The target is a BolA-family transcriptional regulator from Roseibium hamelinense.

Target sequence: MSVKKTIETKLQEQFAPVHLNVIDESENHRGHGGWREGGETHFRVQIASTAFDGMSRVNRHRAINDVLAQELQDGVHALAIEARSPDEPDTRIR

Starting antibody Fv, numbered sequentially along each chain: VH: QVQLVQSGAEVKKPGSSVKVSCKASGGSFSSSNIIWVRQAPGQGLEWMGRILTLIDNVNYAQKFQGRVTITADKSTTTAYMELSSLRSEDTAVYYCARIRPTYLGGIIIDWGQGTLVTVSS VL: DIQMTQSPSTLSASVGDRVTITCRASQSVREYVAWYQQKPGKAPKLLIYKASNLQSGVPSRFSGSGSGTEFTLTISSLQPDDFATYYCQQLLKTPLTFGQGTKLEIK

Folding the sequences together gives this model.
Amino acid sequence: MSVKKTIETKLQEQFAPVHLNVIDESENHRGHGGWREGGETHFRVQIASTAFDGMSRVNRHRAINDVLAQELQDGVHALAIEARSPDEPDTRIR
Amino acid sequence: QVQLVQSGAEVKKPGSSVKVSCKASGGSFSSSNIIWVRQAPGQGLEWMGRILTLIDNVNYAQKFQGRVTITADKSTTTAYMELSSLRSEDTAVYYCARIRPTYLGGIIIDWGQGTLVTVSS
Amino acid sequence: DIQMTQSPSTLSASVGDRVTITCRASQSVREYVAWYQQKPGKAPKLLIYKASNLQSGVPSRFSGSGSGTEFTLTISSLQPDDFATYYCQQLLKTPLTFGQGTKLEIK
Repeated sequence: MSVKKTIETKLQEQFAPVHLNVIDESENHRGHGGWREGGETHFRVQIASTAFDGMSRVNRHRAINDVLAQELQDGVHALAIEARSPDEPDTRIR
Repeated sequence: QVQLVQSGAEVKKPGSSVKVSCKASGGSFSSSNIIWVRQAPGQGLEWMGRILTLIDNVNYAQKFQGRVTITADKSTTTAYMELSSLRSEDTAVYYCARIRPTYLGGIIIDWGQGTLVTVSS
Repeated sequence: DIQMTQSPSTLSASVGDRVTITCRASQSVREYVAWYQQKPGKAPKLLIYKASNLQSGVPSRFSGSGSGTEFTLTISSLQPDDFATYYCQQLLKTPLTFGQGTKLEIK
């Protein structure tokens, strides 16, 4: 199973999001620290879930990092996290 | 494929507490979104609260203010709901359910079989 | 809390009828509504998610529509197995409230 698919599966199971988009942005970081040939080192996570209701931005990021702790140990160098509750304005989609 | 099996029916006196268990088999219990819903006889469904089992984060409906405690034990793949200071109005079937995603943000809900709690003097 | 109000509370219908159950939210819930069927003594069964998406294994005579504050569940040709109580639920914001239910009876 690809790292992207693993990230998707874990976030789907824990947060049951109404919107989830996991983007491999590794090519944008070619030649920089943490980059590896073959990709899957830098991801953007766009996620909307009621699991984030009442959570601060910091706690949302912590929750996502905790879910993906294994992937961050194994080869994912960076996560760009865009986490919202479903009733919050969607300022970044695509 | 996820199966949720709940503890058996209980009869309780007013003022006491009840702790209902919800054991999961199969799937990724350790990173699950588990909800608790109750249904009084002849009444509708009422959302009580939710636990995110990996981070042990719990959210309760305000109505159950200070009376409900939802926990999980990842080693036994079991979630618990404890309701204290029981009243006759708390007589209901209590359900646990695991919320799972579908592709493109849909939702699947796997329900336990329900646990009847009867509060009478 | 977001209130979900169903109508009618009880509906009498015959096999073969087209029936429509409505659910109104006290504020916009966008498309984040699910519909459930429940039979006596059983846990609810998911029929429709995200307002209009039919759950796998649910007969195609069931359909859902709506967005914002008004939602409908339609059964195009009622079958004996469809006599049950139906619930909507909003999934926009906790607490994830249910409608009060619509009991569909044979008549």

Every structure and effect described here is a computed prediction, and none comes from a binding measurement.

## Heavy-chain L104D

What does a negative charge do in CDR-H3? The first mutant puts aspartate in place of heavy-chain L104, which has no lasting contact with the target. Predicted affinity is essentially unchanged. The aspartate finds no partner either, and the starting design remains the parent sequence, the one to build on and compare against.

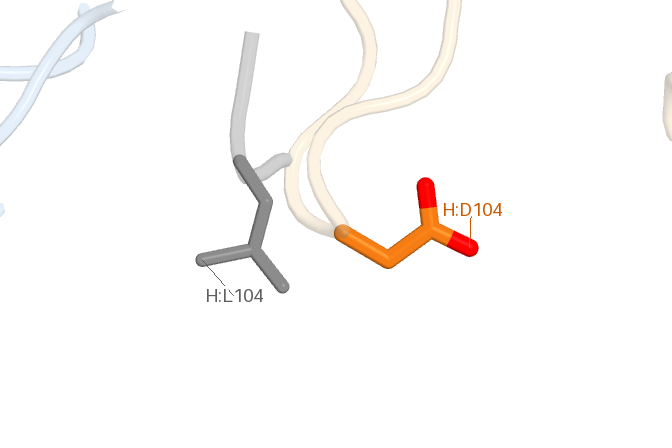
Heavy-chain L104D, with no target residue near enough to draw; close-ups show old side chains in gray, new ones in orange and target residues in blue. These views use one predicted model apiece and draw its polar contacts as dashes; the text goes by what most predictions agree on, which may be fewer bonds.

## Heavy-chain I55L and light-chain L91G

How much do glancing contacts matter? Heavy-chain I55, changed here to leucine, brushes target Q14, M55, A63 and D66, while light-chain L91, changed to glycine, grazes target T50. Predicted affinity drops sharply, and the mutant cannot be placed reliably on the target. Such light contacts do not explain the loss, and either mutation could be responsible.

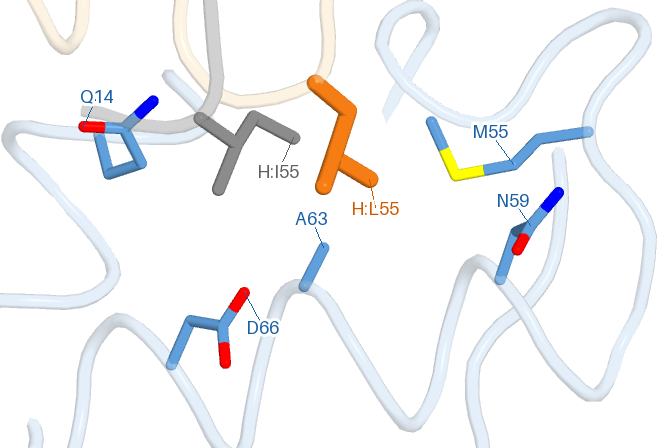
Heavy-chain I55L near target Q14, M55, N59, A63 and D66.

## Heavy-chain S31R

What happens with a long, positive side chain in CDR-H1? Heavy-chain S31, replaced by arginine, only skims E13 and Q14 on a target helix. Predicted affinity increases, and this mutant becomes the parent sequence.

The arginine lies against target K10, E13 and Q14, forms a salt bridge with E13, and makes a backbone-to-backbone hydrogen bond with Q14. These gains apparently outweigh having the positive K10 nearby.

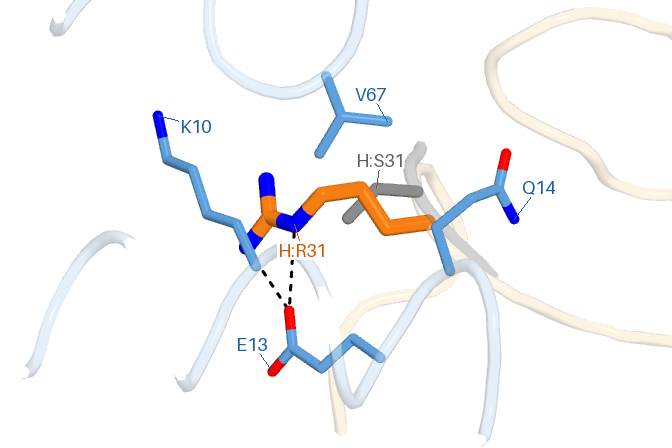
Heavy-chain S31R near target K10, E13, Q14 and V67.

## Heavy-chain R31D

With both charges on this helix, which does the site prefer? Heavy-chain R31D swaps the arginine that pairs with target E13 for an acid. The result is a large decrease in predicted affinity. Aspartate still rests on target Q14, but it sits near E13 without pairing with K10, probably turning an attraction into a repulsion.

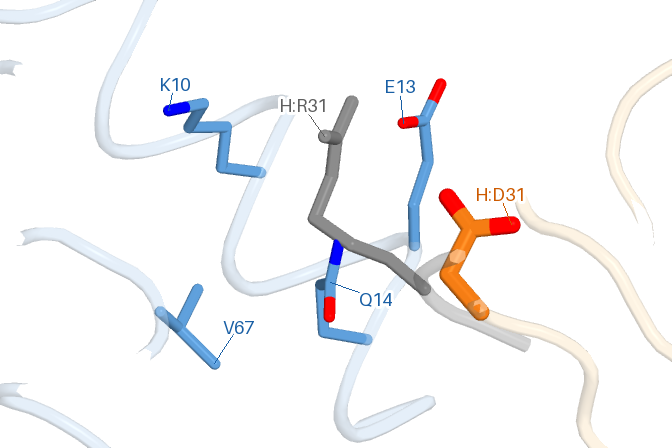
Heavy-chain R31D near target K10, E13, Q14 and V67.

## Heavy-chain R31Y and P101E

How do a ring and an acid fare along the same helix? Tyrosine replaces heavy-chain R31, the partner of target E13, and glutamate replaces heavy-chain P101, which sits against target Q12. Predicted affinity falls steeply, with no dependable model of the complex. Losing the salt bridge could contribute, as could trading a rigid proline for a negative charge near E13.

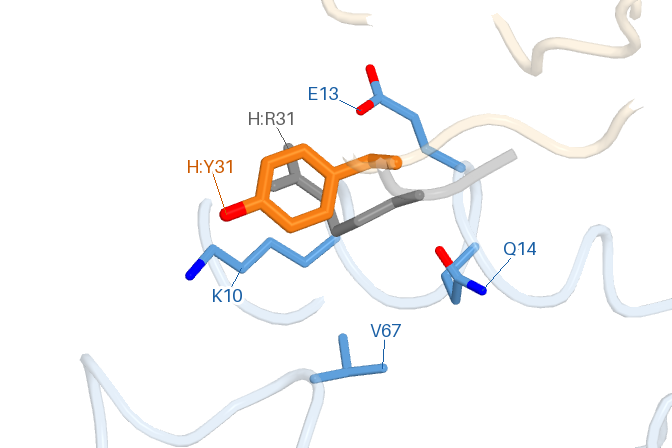
Heavy-chain R31Y near target K10, E13, Q14 and V67.

## Light-chain K93R

Are two positive residues interchangeable in CDR-L3? Light-chain K93, mutated to arginine, forms a salt bridge with D87 in a target loop. Predicted affinity holds about level, so the parent sequence keeps lysine. Arginine preserves the bridge and adds packing against D87, while heavy-chain I99 loses contact with target A16. Either positive side chain seems to serve.

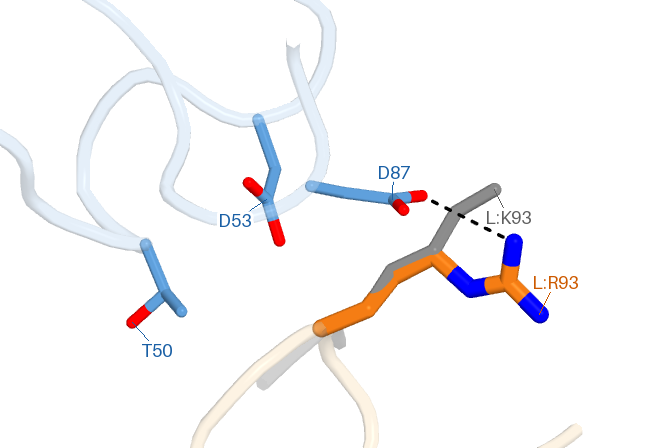
Light-chain K93R near target T50, D53 and D87.

## Heavy-chain T102G and G106A

Can CDR-H3 residues matter without touching the target? Heavy-chain T102 becomes glycine and G106 becomes alanine, and neither has a persistent contact beforehand. Together the mutations increase predicted affinity, and both enter the parent sequence.

The backbone of G102 hydrogen-bonds to that of target Q12, and A106 lightly meets target A16 and T50. Heavy-chain R50 gains a hydrogen bond to the target A51 backbone, and light-chain T94 settles against target D53, though heavy-chain I99 and P101 lose packing on target A16 and Q12, respectively. Moving the flexible glycine may let the loop fit better, but neither mutation can be credited alone.

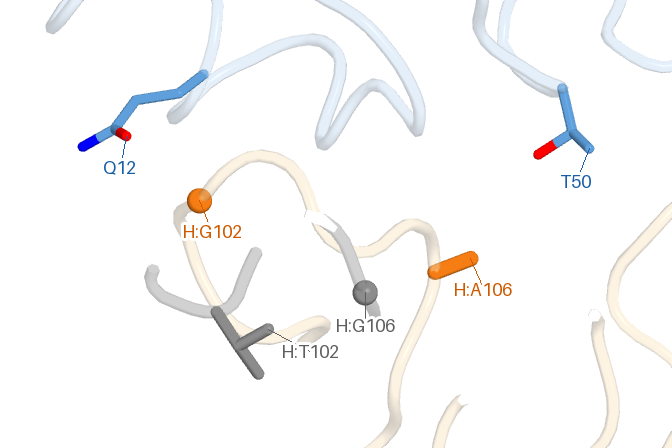
Heavy-chain T102G and G106A near target Q12 and T50.

## Heavy-chain G105S

Does the neighboring position need glycine? Serine replaces heavy-chain G105, whose backbone hydrogen-bonds to the backbone of target P17. There is little change in predicted affinity, and glycine stays. Serine loses the bond and only brushes target A16, P17 and V18. New packing elsewhere, including heavy-chain I55 against target D66, may compensate.

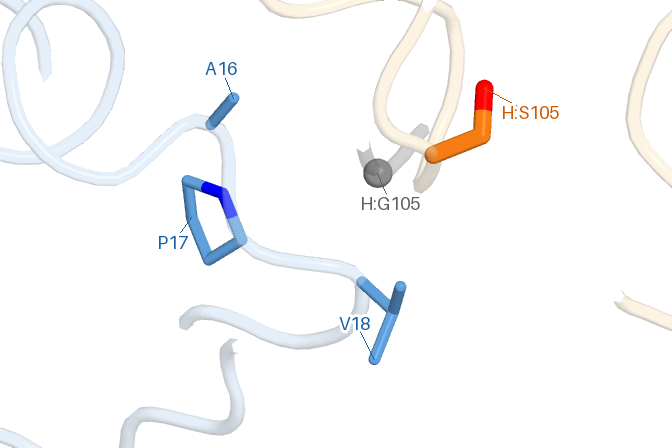
Heavy-chain G105S near target A16, P17 and V18.

## Heavy-chain L54G and L104D

What do two heavy-chain leucines contribute? L54, changed to glycine, rests on target V67 and hydrogen-bonds to Q14 through its backbone. L104, changed to aspartate, now has a backbone bond to target P17. Predicted affinity decreases for the pair.

Glycine keeps the Q14 bond but gives up V67, and aspartate has no stable contact. L104D was neutral earlier, but CDR-H3 has since changed, so either loss could matter.

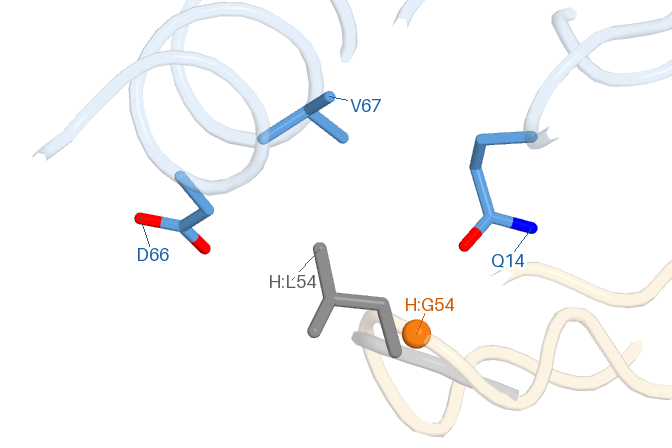
Heavy-chain L54G near target Q14, D66 and V67.

## Heavy-chain R31I and L52F

What comes of more hydrophobic bulk? Isoleucine replaces heavy-chain R31, with its bridge to target E13, and phenylalanine replaces heavy-chain L52, which nestles against target Q14, F15 and A51. This mutant shows a large drop in predicted affinity.

I31 makes no lasting contact, and F52 keeps only F15 and A51. Heavy-chain S32 and R50 also lose their hydrogen bonds to target Q14 and A51. The damage looks spread out, so the ring's own effect is unclear.

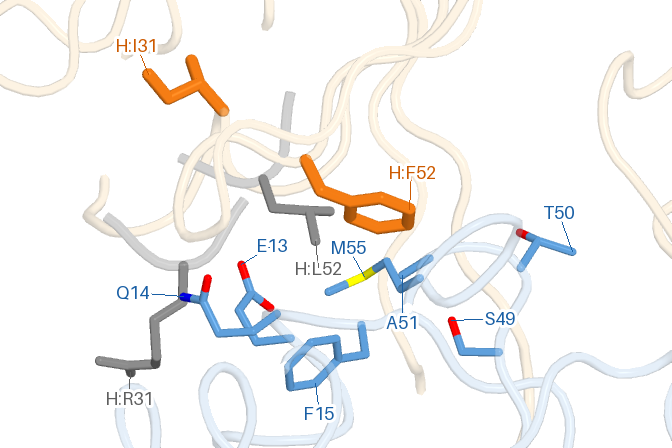
Heavy-chain R31I and L52F near target E13, Q14, F15, S49, T50, A51 and M55.

## Heavy-chain R31T and light-chain Y32I

How do smaller, branched side chains perform? Threonine replaces heavy-chain R31 on the target's K10–Q14 stretch, and isoleucine replaces light-chain Y32, which lies against V18 in a target strand. Predicted affinity decreases greatly. Isoleucine still reaches V18, but threonine merely grazes target E13 and Q14, and heavy-chain S32 loses its Q14 bond. The missing arginine contacts are a likely factor, though both mutations may count.

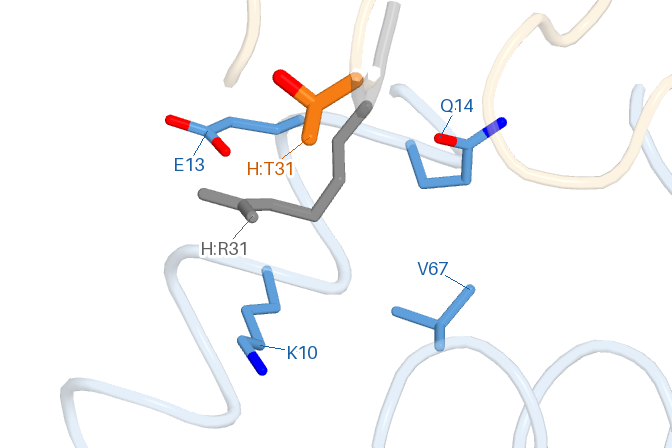
Heavy-chain R31T near target K10, E13, Q14 and V67.

## Heavy-chain R31K and G102N

Can lysine stand in for arginine while CDR-H3 gains a side chain? Heavy-chain R31K alters the partner of target E13, and G102N alters the glycine bonded to the target Q12 backbone. Predicted affinity goes down. Lysine remains near the positive target K10 without bridging to E13, and asparagine loses the Q12 bond. Charge alone may not secure the bridge, although this pair cannot show which loss costs more.

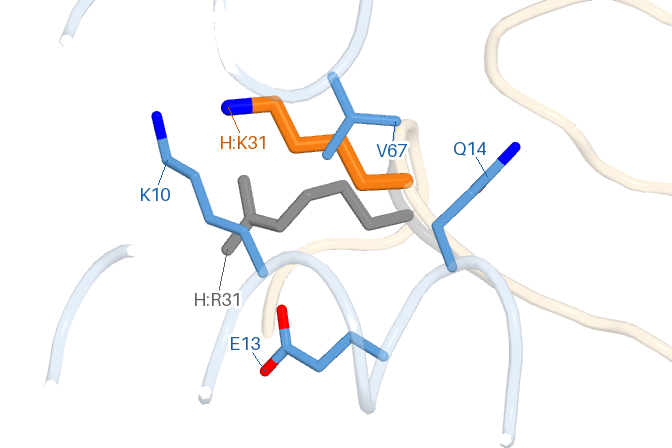
Heavy-chain R31K near target K10, E13, Q14 and V67.

## Light-chain L92F

How does a ring sit against the target loop at P86 and D87? Light-chain L92, replaced by phenylalanine, leans on both residues. Predicted affinity stays much the same, and leucine is retained. Phenylalanine makes the same contacts, suggesting room for either hydrophobic shape but no reward for extra size.

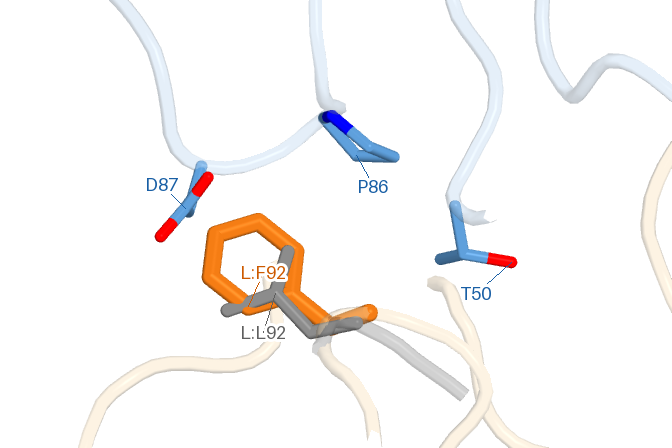
Light-chain L92F near target T50, P86 and D87.

## Light-chain Y32R

What does arginine do in CDR-L1? This mutation replaces light-chain Y32, which covers target V18. Predicted affinity plunges, and no trustworthy bound arrangement emerges. A flexible, charged side chain is probably a poor substitute for a ring against the nonpolar valine.

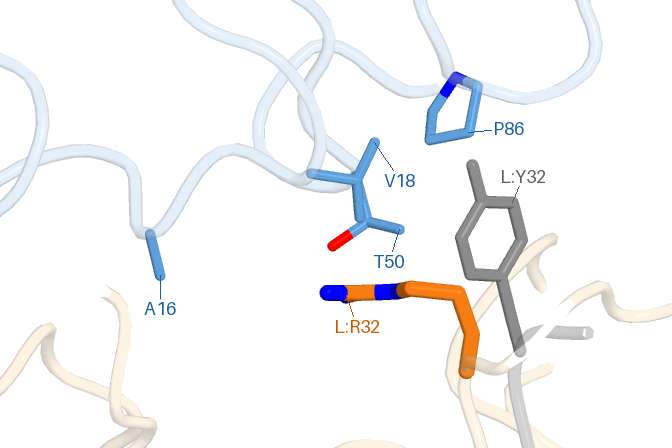
Light-chain Y32R near target A16, V18, T50 and P86.

## Heavy-chain R31Q

Would a neutral, polar side chain serve at the helix? Heavy-chain R31Q changes only the residue that packs along target K10, E13 and Q14 and pairs with E13. A decrease in predicted affinity follows. Glutamine makes only slight contact with E13 and Q14, and new packing elsewhere does not make up the difference. The site seems to favor arginine's combination of reach and charge.

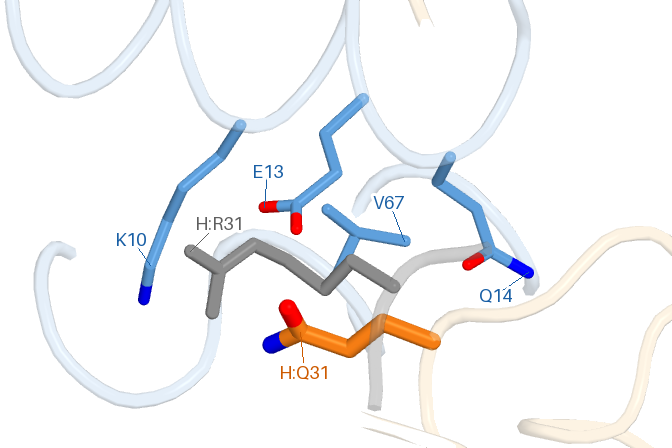
Heavy-chain R31Q near target K10, E13, Q14 and V67.

## Heavy-chain L104V

Does hydrophobic size matter in this part of CDR-H3? Valine replaces heavy-chain L104, whose backbone bonds to target P17. Predicted affinity hardly moves, and the parent sequence keeps leucine. Valine loses the bond but packs against target V18, which, with small contact gains elsewhere, may make for an even trade.

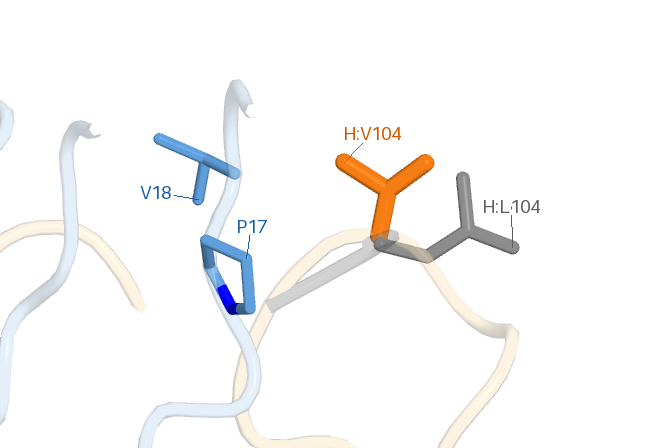
Heavy-chain L104V near target P17 and V18.

## Heavy-chain G102Q and light-chain Y32A

What if one side chain grows while another shrinks? Glutamine replaces heavy-chain G102, bonded to the target Q12 backbone, and alanine replaces light-chain Y32, the partner of target V18. Predicted affinity decreases sharply, and the complex cannot be modelled with confidence. Glutamine may disturb the loop and alanine may leave V18 uncovered, but the effects cannot be separated.

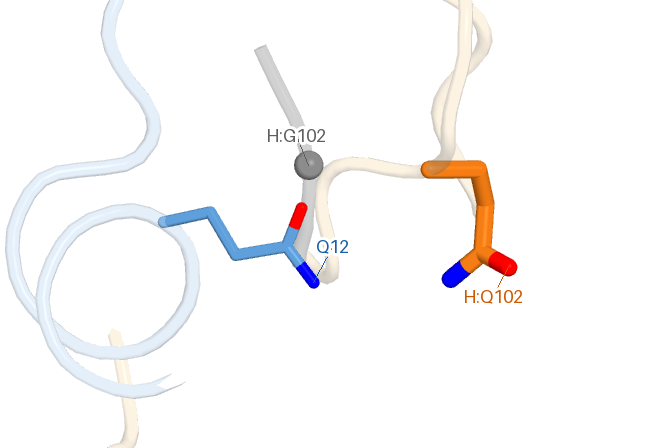
Heavy-chain G102Q near target Q12.

## Heavy-chain N33Q and L54G

How do a longer amide and a glycine combine? Heavy-chain N33, which only skims target E13 and Q14, becomes glutamine. Heavy-chain L54, which packs against target V67 and bonds to Q14, becomes glycine. Predicted affinity increases, and both mutations are kept.

Q33 hydrogen-bonds to the backbone of target Q14 and F15, plausibly thanks to its extra carbon, while G54 keeps its Q14 bond without touching V67. L54G appeared in a losing pair earlier and neither mutation was tried alone, so its own effect remains uncertain.

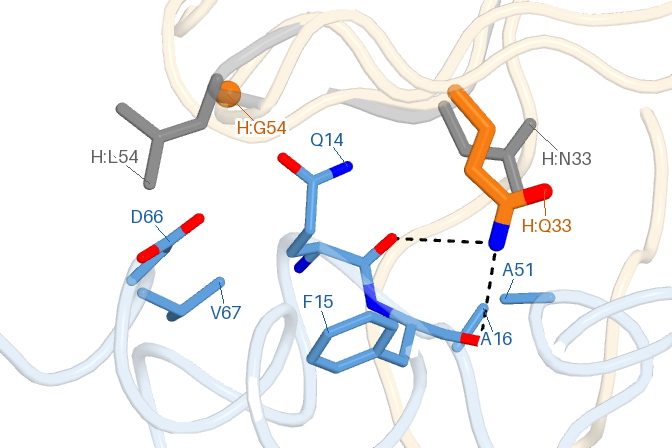
Heavy-chain N33Q and L54G near target Q14, F15, A16, A51, D66 and V67.

## What this target wants

The best design carries heavy-chain S31R, N33Q, L54G, T102G and G106A. Its modelled interface is confident, and its predicted affinity is far above that of the starting design.

Its sequence is: VH: QVQLVQSGAEVKKPGSSVKVSCKASGGSFSRSQIIWVRQAPGQGLEWMGRILTGIDNVNYAQKFQGRVTITADKSTTTAYMELSSLRSEDTAVYYCARIRPGYLGAIIIDWGQGTLVTVSS VL: DIQMTQSPSTLSASVGDRVTITCRASQSVREYVAWYQQKPGKAPKLLIYKASNLQSGVPSRFSGSGSGTEFTLTISSLQPDDFATYYCQQLLKTPLTFGQGTKLEIK

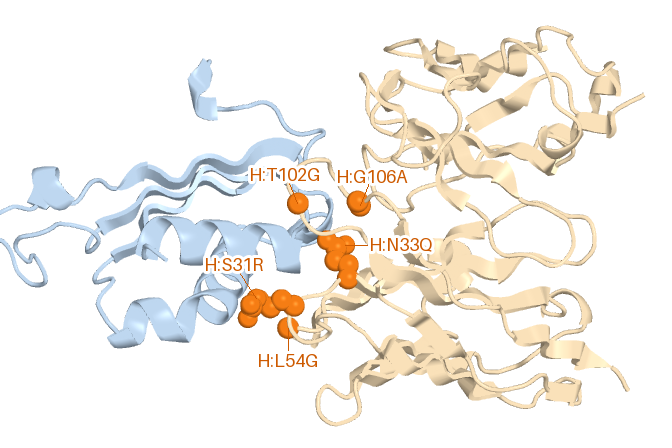
The final complex, with the target pale blue, the binder pale orange and the changed side chains as orange spheres.

At the target's K10–F15 helix, the predictions favor arginine at heavy-chain 31 to pair with E13. They also favor hydrogen bonds to the target backbone, from heavy-chain Q33 to Q14 and F15 and from heavy-chain G102 to Q12. Those two residues arrived alongside G54 and A106, respectively, so the evidence supports the pairs. Heavy-chain L52 supplies hydrophobic packing on target F15 and A51.

On the light chain, the favored pattern is tyrosine at 32 against target V18, leucine or phenylalanine at 92 against target P86, and lysine or arginine at 93 for target D87. Light-chain T94, never varied, hydrogen-bonds to target D53.

The clearest things to avoid, by these predictions, are an acid or a neutral amide at heavy-chain 31 and arginine at light-chain 32. Larger residues at heavy-chain 102, heavy-chain P101E, L52F and I55L, and light-chain L91G also deserve caution, though each lost predicted affinity only alongside another mutation.